Researcher: The target is a bacterial N-acetyltransferase domain-containing protein, with this sequence: MQKTRKATIDDCSDLSVLFDEYRIFYHKESDVKSAETFLKERLQNKDSEIYVAELDGTLVGFVQLYPLFSSTRMKKYWLLNDLYVNENFRGKGFSKQLIEEAKNLCRETSACGMLLETGKNNEIGNQLYPNCGFELYDNVNFYEWSNMK

The starting design is a 94-residue minibinder: SKEELRAAVRRFSYNLRVAALSYALFVKENPGNEEALKKRLRELSEELGKEFEKLFKEIGIDAEEFIEVFASGNPEKLAEFLKEFRRKYEAKRQ

Computed backbone of the complex, before any changes:
């Protein structure tokens, strides 16, 4: 049975493996223990909202959103930071279902919307997000100051 | 290390469930196509066997044994394999 739902702390054992796969997809080394610690902290501290896609009780995808604010609108925003579906289950609508959970979060929290960033050469994402109602916002500069050595 | 072994077992447990689900979905999408079903199950079995070969070797299981059990599509054989896997894993942790 296919469904999406909010993640809880009880999901972290399986979710950490799925998150580890996501990190490997982005060329990071496997580290399931650190993934579990990171996710538990996010959920325990309520630093993020995580939704999972589930098929017959097995997690096959997730989306993680971080809170933001729009100061000039005096409203909450959400950053759709992570979206991942296990490769064996892609092309079956799970990503769109997870994005719908993110939209519902915006509605439930009276947020004015959500933002995301993706690589310009991410062909799949750059088709998915407009088809889900996202608009490209490209008339600003983004600058980063790094505190990492 | 014991930490690396534990992580590998968690990854195997998850990926085994995902492979079984992926196959179940493929069966529903390809009813009656015995040749395609056998081919797909063999592919999934070999992918898991290769991915977790180091884990199997560490706990004393031949990866080919896993591949033949999973590729058989026999749930009783898989249950017997997983029971032995757990026993050997627990012995290795001591």
């Amino acid at each position: 049975m296919q469904k999406t739902r909010k993640a809880t702390i009880d999901d972290c054992s399986d979710l950490s493996v799925l998150f580890d796969e996501y990190r490997i997809f982005y060329h990071k080394e496997s580290d399931v223990k650190s993934a579990e610690t990171f996710l538990k902290e996010r959920l325990q501290n309520k630093d993020s909202e995580i939704y999972v896609a589930e098929l017959d009780g097995t997690l096959v995808g997730f989306v993680q959103l971080y809170p933001l604010f729009s100061s000039t609108r005096m409203k909450k925003y959400w950053l759709l930071n992570d979206l991942y579906v296990n490769e064996n289950f892609r092309g079956k609508g799970f990503s769109k279902q997870l994005i719908e959970e993110a939209k519902n979060l915006c509605r439930e929290t009276s947020a004015c919307g959500m933002l995301l960033e993706t690589g310009k050469n991410n062909e799949i994402g750059n088709q998915l997000y407009p088809n889900c109602g996202f608009e490209l916002y490209d008339n600003v500069n983004f600058y980063e100051w790094s505190n990492m050595k | 290390s014991k930490e690396e072994l534990r992580a590998a077992v968690r990854r195997f447990s998850y990926n085994l469930r995902v492979a079984a689900l992926s196959y179940a979905l493929f069966v529903k999408e390809n009813p009656g196509n015995e040749e395609a079903l056998k081919k797909r199950l063999r592919e999934l079995s070999e992918e898991l066997g290769k991915e977790f070969e180091k884990l199997f070797k560490e706990i004393g299981i031949d990866a080919e044994e896993f591949i033949e059990v999973f590729a058989s599509g026999n749930p009783e054989k898989l249950a017997e394999f997983l029971k032995e896997f757990r026993r050997k894993y627990e012995a290795k942790r001591q």

How does it sit?

Modeller: Every structure and outcome here is computed, not measured. The binder lies along the target by its first helix. At one end, its Glu3 and Arg10 form salt bridges with target Lys33 and Glu36, and its Arg11 rests on Val32. Midway, binder Tyr14 covers target Val17, and binder Arg17 pairs with Asp14. Further along, binder Val18, Leu21 and Ser22 meet the patch around target Phe89, while binder Leu25 and Glu29 reach Lys92.

Researcher: What happens with R10Q, R11K, S13R and L21A in the binder?

Modeller: The variant ranks better and becomes the parent. Binder Gln10 keeps hydrogen bonds to target Ser13 and Ser16, trades the Glu36 salt bridge for a hydrogen bond, and adds packing on Val17 and Val32. Binder Lys11 gains a hydrogen bond to target Ser30. Binder Ala21 retains only target Thr58 from leucine's broad footprint, and binder Arg13 makes no lasting contact. No single change can take the credit.

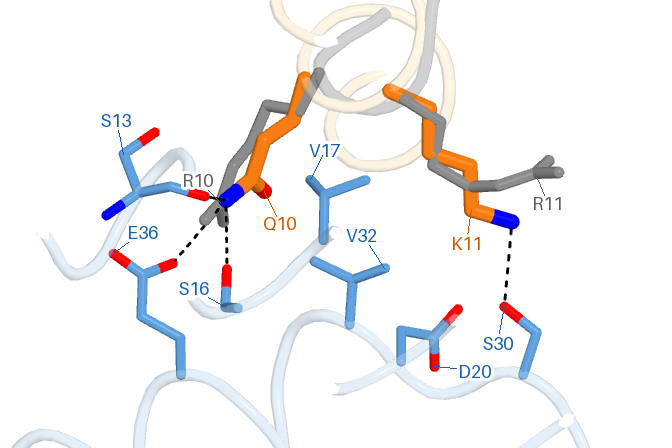
R10Q and R11K near target Ser16, Ser30, Val32 and Glu36, with old side chains gray, new ones orange and target residues blue. The close-ups each come from a single predicted structure, whose polar contacts are dashed; the discussion ignores those that don't recur across predictions.

Researcher: What about Q10K with R17G?

Modeller: That comes out far behind in the prediction, with no reliable placement on the target. Lysine cannot both donate and accept hydrogen bonds as binder Gln10 does. Glycine at binder position 17 removes the side chain that pairs with target Asp14 and may loosen the helix. Either could be responsible.

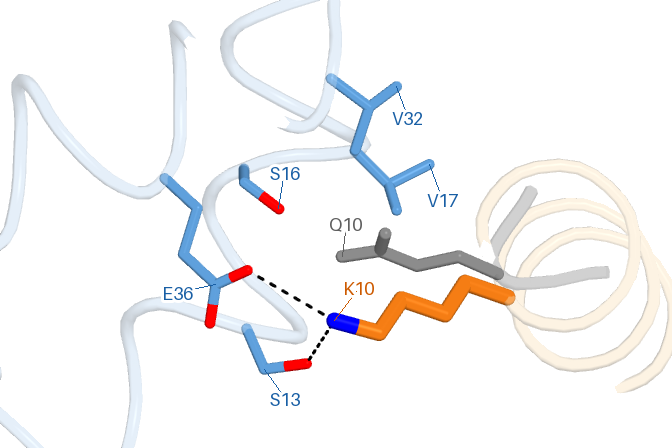
Q10K beside target Ser13, Ser16 and Glu36.

Researcher: And Y14H with N15H?

Modeller: The pair ranks worse. Binder His14 keeps tyrosine's hydrogen bond to the target Leu59 backbone but stops packing on that residue, and binder Gln10 loses target Val32. Binder His15 gains a hydrogen bond to target Glu21, which apparently does not make up for the lost packing.

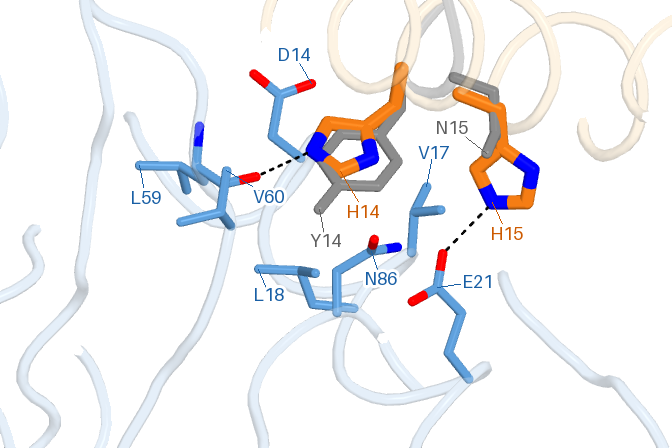
Y14H and N15H near target Val17, Glu21 and Leu59.

Researcher: How do E3Q and E29R fare?

Modeller: They come out behind the parent in the prediction. Binder Gln3 lies against target Lys33, as the glutamate does. At binder position 29, however, a salt bridge with target Lys92 gives way to two positive charges close together. That repulsion is the likelier cause.

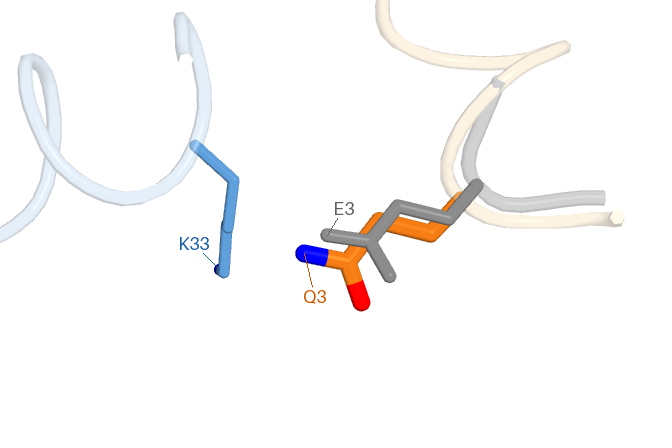
E3Q beside target Lys33.

Researcher: Suppose the binder takes Y14V and V18L.

Modeller: This variant comes out ahead in the prediction, and both changes carry forward. Binder Val14 gives up target Leu18 and Leu59, including the backbone hydrogen bond, but stays on Asp14 and Val17. Binder Leu18 reaches beyond valine's partner, target Phe89, to Thr58, Val60 and Asn86. Binder Ala21 also gains target Phe89, and Arg40, on the binder's second helix, hydrogen-bonds to target Asn88. Shifting bulk from position 14 to 18 may let the helix settle more snugly.

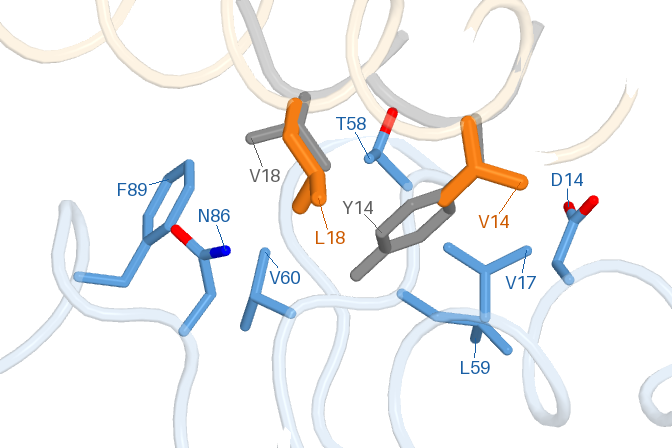
V18L and Y14V near target Val17, Val60, Asn86 and Phe89.

Researcher: What do V14F and L18W do at those same positions?

Modeller: They rank far worse, and the predicted complex is too uncertain to read contacts from. The parent's Val14 and Leu18 sit a helical turn apart, both against the target, so two large aromatic rings may not fit there.

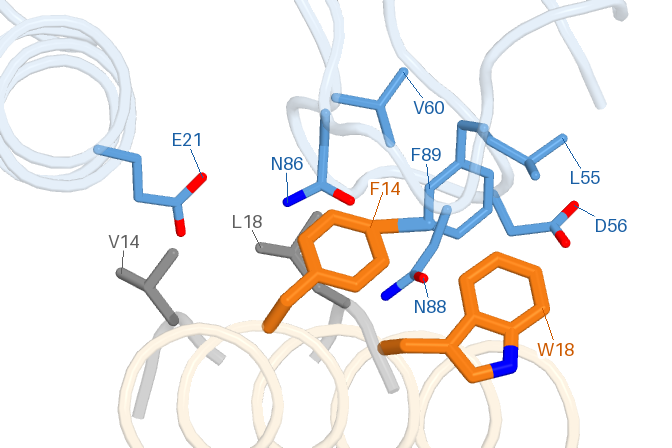
L18W and V14F with target Val60, Asn86 and Phe89.

Researcher: How about Q10R, V14Y, S22A and R93M?

Modeller: The prediction puts that far behind the parent. Binder Arg10 forms a salt bridge with target Glu36 but loses Ser13 and Val17. Binder Tyr14 regains its hydrogen bond to the target Leu59 backbone, binder Ala22 adds target Asn88, and binder Met93 has no steady partner. These contacts do not explain so large a drop. Perhaps tyrosine fits poorly now that binder position 18 holds leucine.

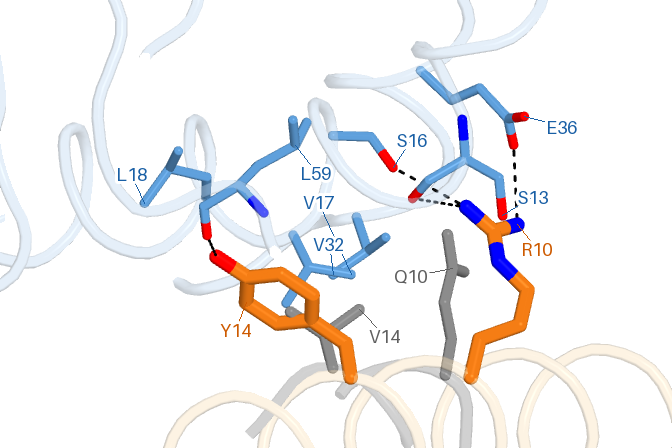
Q10R and V14Y near target Ser16, Val17, Glu36 and Leu59.

Researcher: And Q10F, K11W, A21Y and S22T?

Modeller: The variant ranks far worse and finds no convincing way to dock. Aromatic rings replace the binder's polar Gln10 and Lys11, which in the parent bond to target Ser13, Ser16, Glu36, Asp20 and Ser30. The small binder residues facing target Phe89 grow too. Lost polar bonds and crowding are both plausible causes.

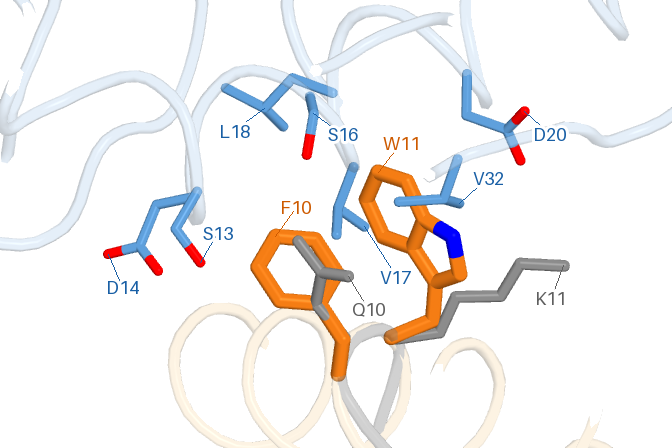
Q10F and K11W laid onto the parent's pose, near target Ser13, Asp20 and Val32.

Researcher: What comes of S45A with K92A in the binder?

Modeller: The ranking is essentially unchanged, so the parent stays. These positions, on the binder's second and fourth helices, make no sustained target contact before or after.

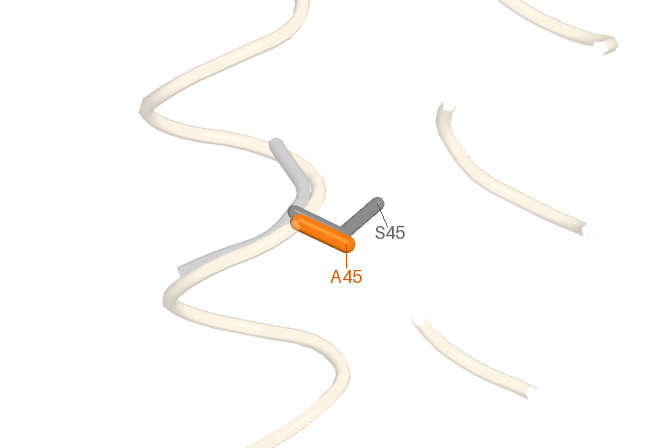
S45A, with no target residue close enough to draw.

Researcher: And N15Q with E80A?

Modeller: That comes out about level and is not kept. Binder Asn15 only grazes target Val17 and Glu21, whereas the longer glutamine hydrogen-bonds to Glu21. Binder position 80 has no steady partner either way. An extra hydrogen bond need not help, perhaps because water already satisfies those groups.

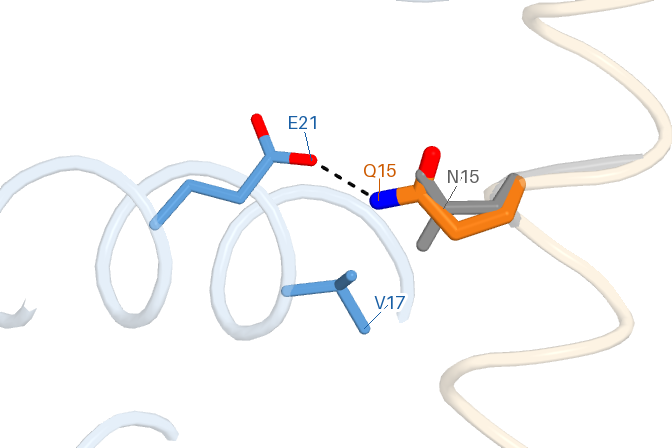
N15Q near target Val17 and Glu21.

Researcher: What about N15I with E29Y?

Modeller: Far behind in the prediction, with no dependable binding arrangement. Tyrosine at binder position 29 removes the charge that pairs with target Lys92, and isoleucine at 15 would put a nonpolar group beside target Glu21. Both variants that replace binder Glu29 rank worse, suggesting its salt bridge matters, though neither isolates it.

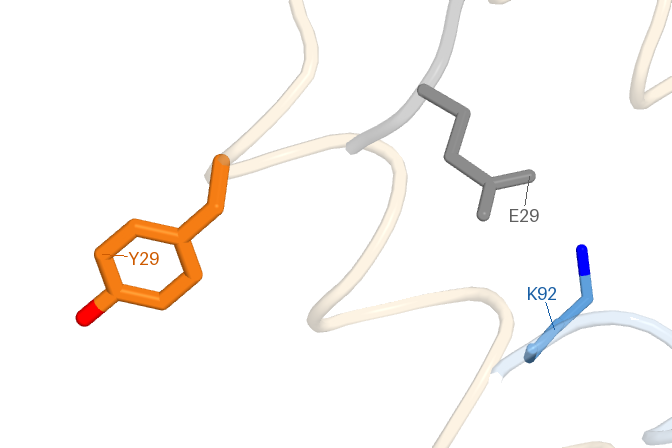
E29Y laid onto the parent's pose, beside target Lys92.

Researcher: How does the binder take E3D, Q10R, L82V and K88R?

Modeller: It ranks about the same, and the parent stands. The shorter binder Asp3 loses the salt bridge and only brushes target Lys33. Binder Arg10 drops target Ser13 but keeps Ser16 and Val17, adds Val32 and forms a salt bridge with Glu36. Binder positions 82 and 88 have no steady target contact. Arginine thus looks tolerable at position 10, so it probably does not by itself explain the earlier drop alongside V14Y.

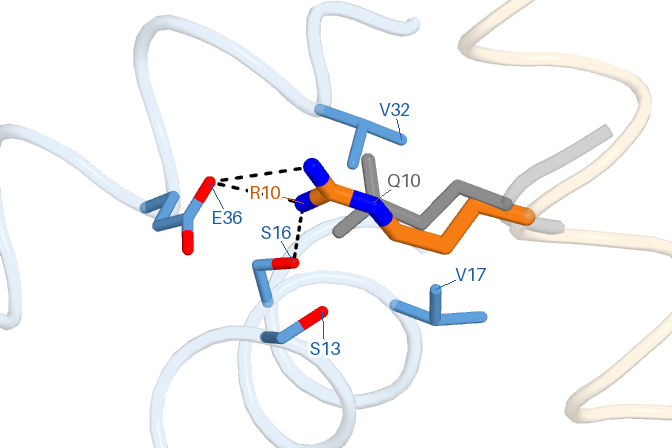
Q10R among target Ser16, Val17, Val32 and Glu36.

Researcher: What is the outcome for R17K with S22A?

Modeller: The pair ranks better and makes the new parent. Binder Lys17 preserves the salt bridge with target Asp14. Binder Ala22 stays against target Phe89 and adds Asn88. Alanine favors a helix more than serine does and may suit this close approach, though the lysine could contribute too. S22A also appeared with V14Y, which further points to the tyrosine in that drop.

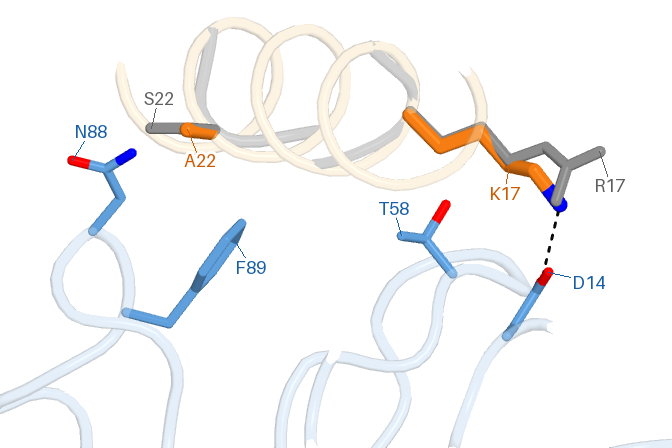
S22A and R17K near target Asp14, Asn88 and Phe89.

Researcher: And L18E with R40Y?

Modeller: These rank far worse, leaving the binder's position on the target uncertain. Glutamate would put a charge where binder Leu18 packs against target Val60 and Phe89, which is probably costly. Tyrosine also replaces binder Arg40, the hydrogen-bond partner of target Asn88, so the blame may be shared.

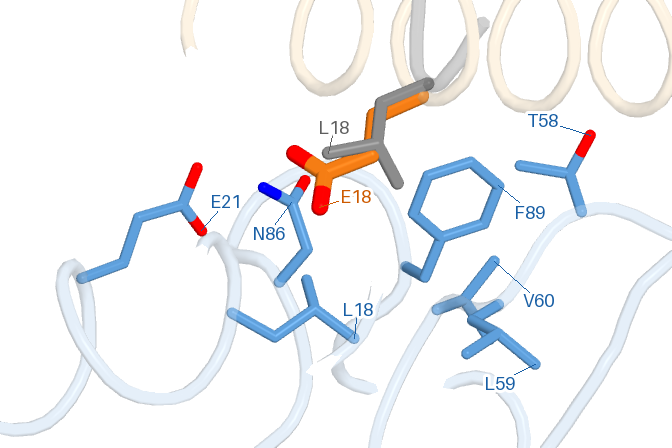
L18E laid onto the parent's pose, near target Val60, Asn86 and Phe89.

Researcher: What about L18M with L25Q?

Modeller: This one comes out behind in the prediction. Binder Met18 keeps target Asn86 and Phe89 but swaps Val60 for the target's own Leu18. Binder Gln25 retains target Leu55 and Lys92 while losing Phe89, and binder Ala22 slips off target Asn88. Thinner nonpolar cover around target Phe89 is a reasonable explanation.

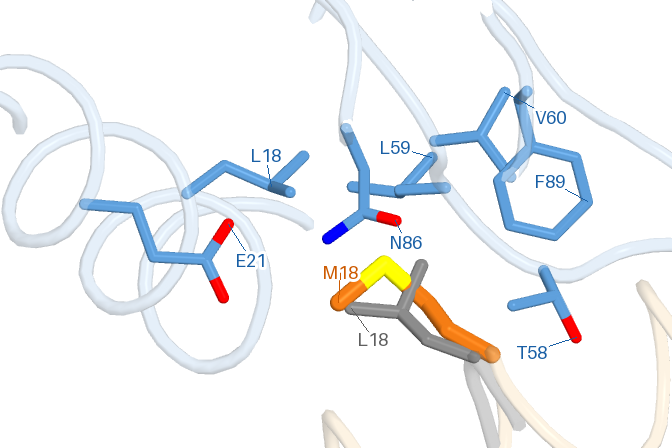
L18M near target Leu18, Val60, Asn86 and Phe89.

Researcher: And E3I, Q10M, L18Q and A21L?

Modeller: Together they rank far worse. Binder Ile3 loses target Lys33, and binder Met10 sheds glutamine's hydrogen bonds, touching only target Val32. Binder Gln18 hydrogen-bonds to target Asn86 and the Leu59 backbone but leaves Val60, while binder Leu21 adds target Leu55 and Asp56. Those gains seem unable to offset putting nonpolar side chains at polar sites and a polar one at a largely nonpolar site.

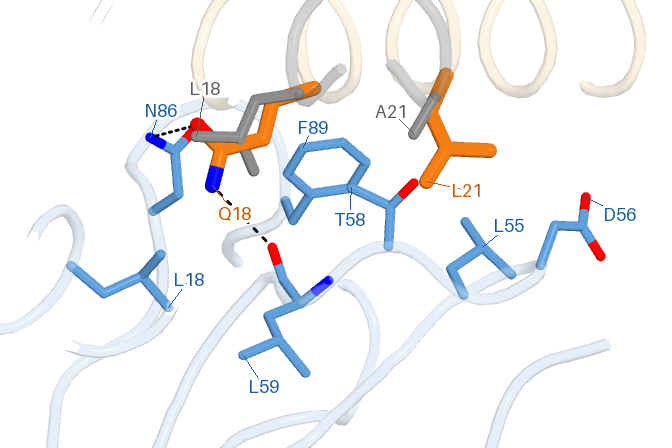
L18Q and A21L near target Leu55, Leu59, Asn86 and Phe89.

Researcher: Which design is best overall?

Modeller: The one carrying R10Q, R11K, S13R, Y14V, R17K, V18L, L21A and S22A. It ranks far better than the start, and its predicted interface is confident.

Its sequence is: SKEELRAAVQKFRVNLKLAAAAYALFVKENPGNEEALKKRLRELSEELGKEFEKLFKEIGIDAEEFIEVFASGNPEKLAEFLKEFRRKYEAKRQ

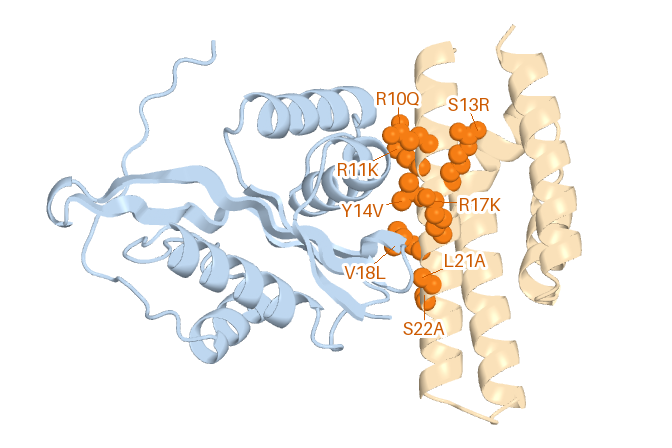
The final complex, with the target pale blue, the binder pale orange and side chains that differ from the start as orange spheres.

Researcher: So what does this target want from a binder?

Modeller: The predictions favor one helix with a nonpolar core and polar anchors, though the changes came in groups, so individual roles are inferred. The core is binder Leu18 against target Val60 and Phe89, with compact Val14 on target Val17, alanines at 21 and 22 beside target Phe89, and binder Leu25 covering target Leu55 and Phe89.

For anchors, they favor glutamine or arginine at binder position 10, facing target Ser16 and Glu36, and lysine at 11, facing target Ser30 and Val32. Binder position 17 suits a positive charge for target Asp14, and 29 a negative one for target Lys92. Binder Arg40 adds a link to target Asn88, while Glu3's pairing with target Lys33 looks less essential.

They disfavor aromatic bulk at binder position 14 when 18 is also large, polar or oversized side chains at 18, nonpolar ones at 10, and a positive charge opposite target Lys92.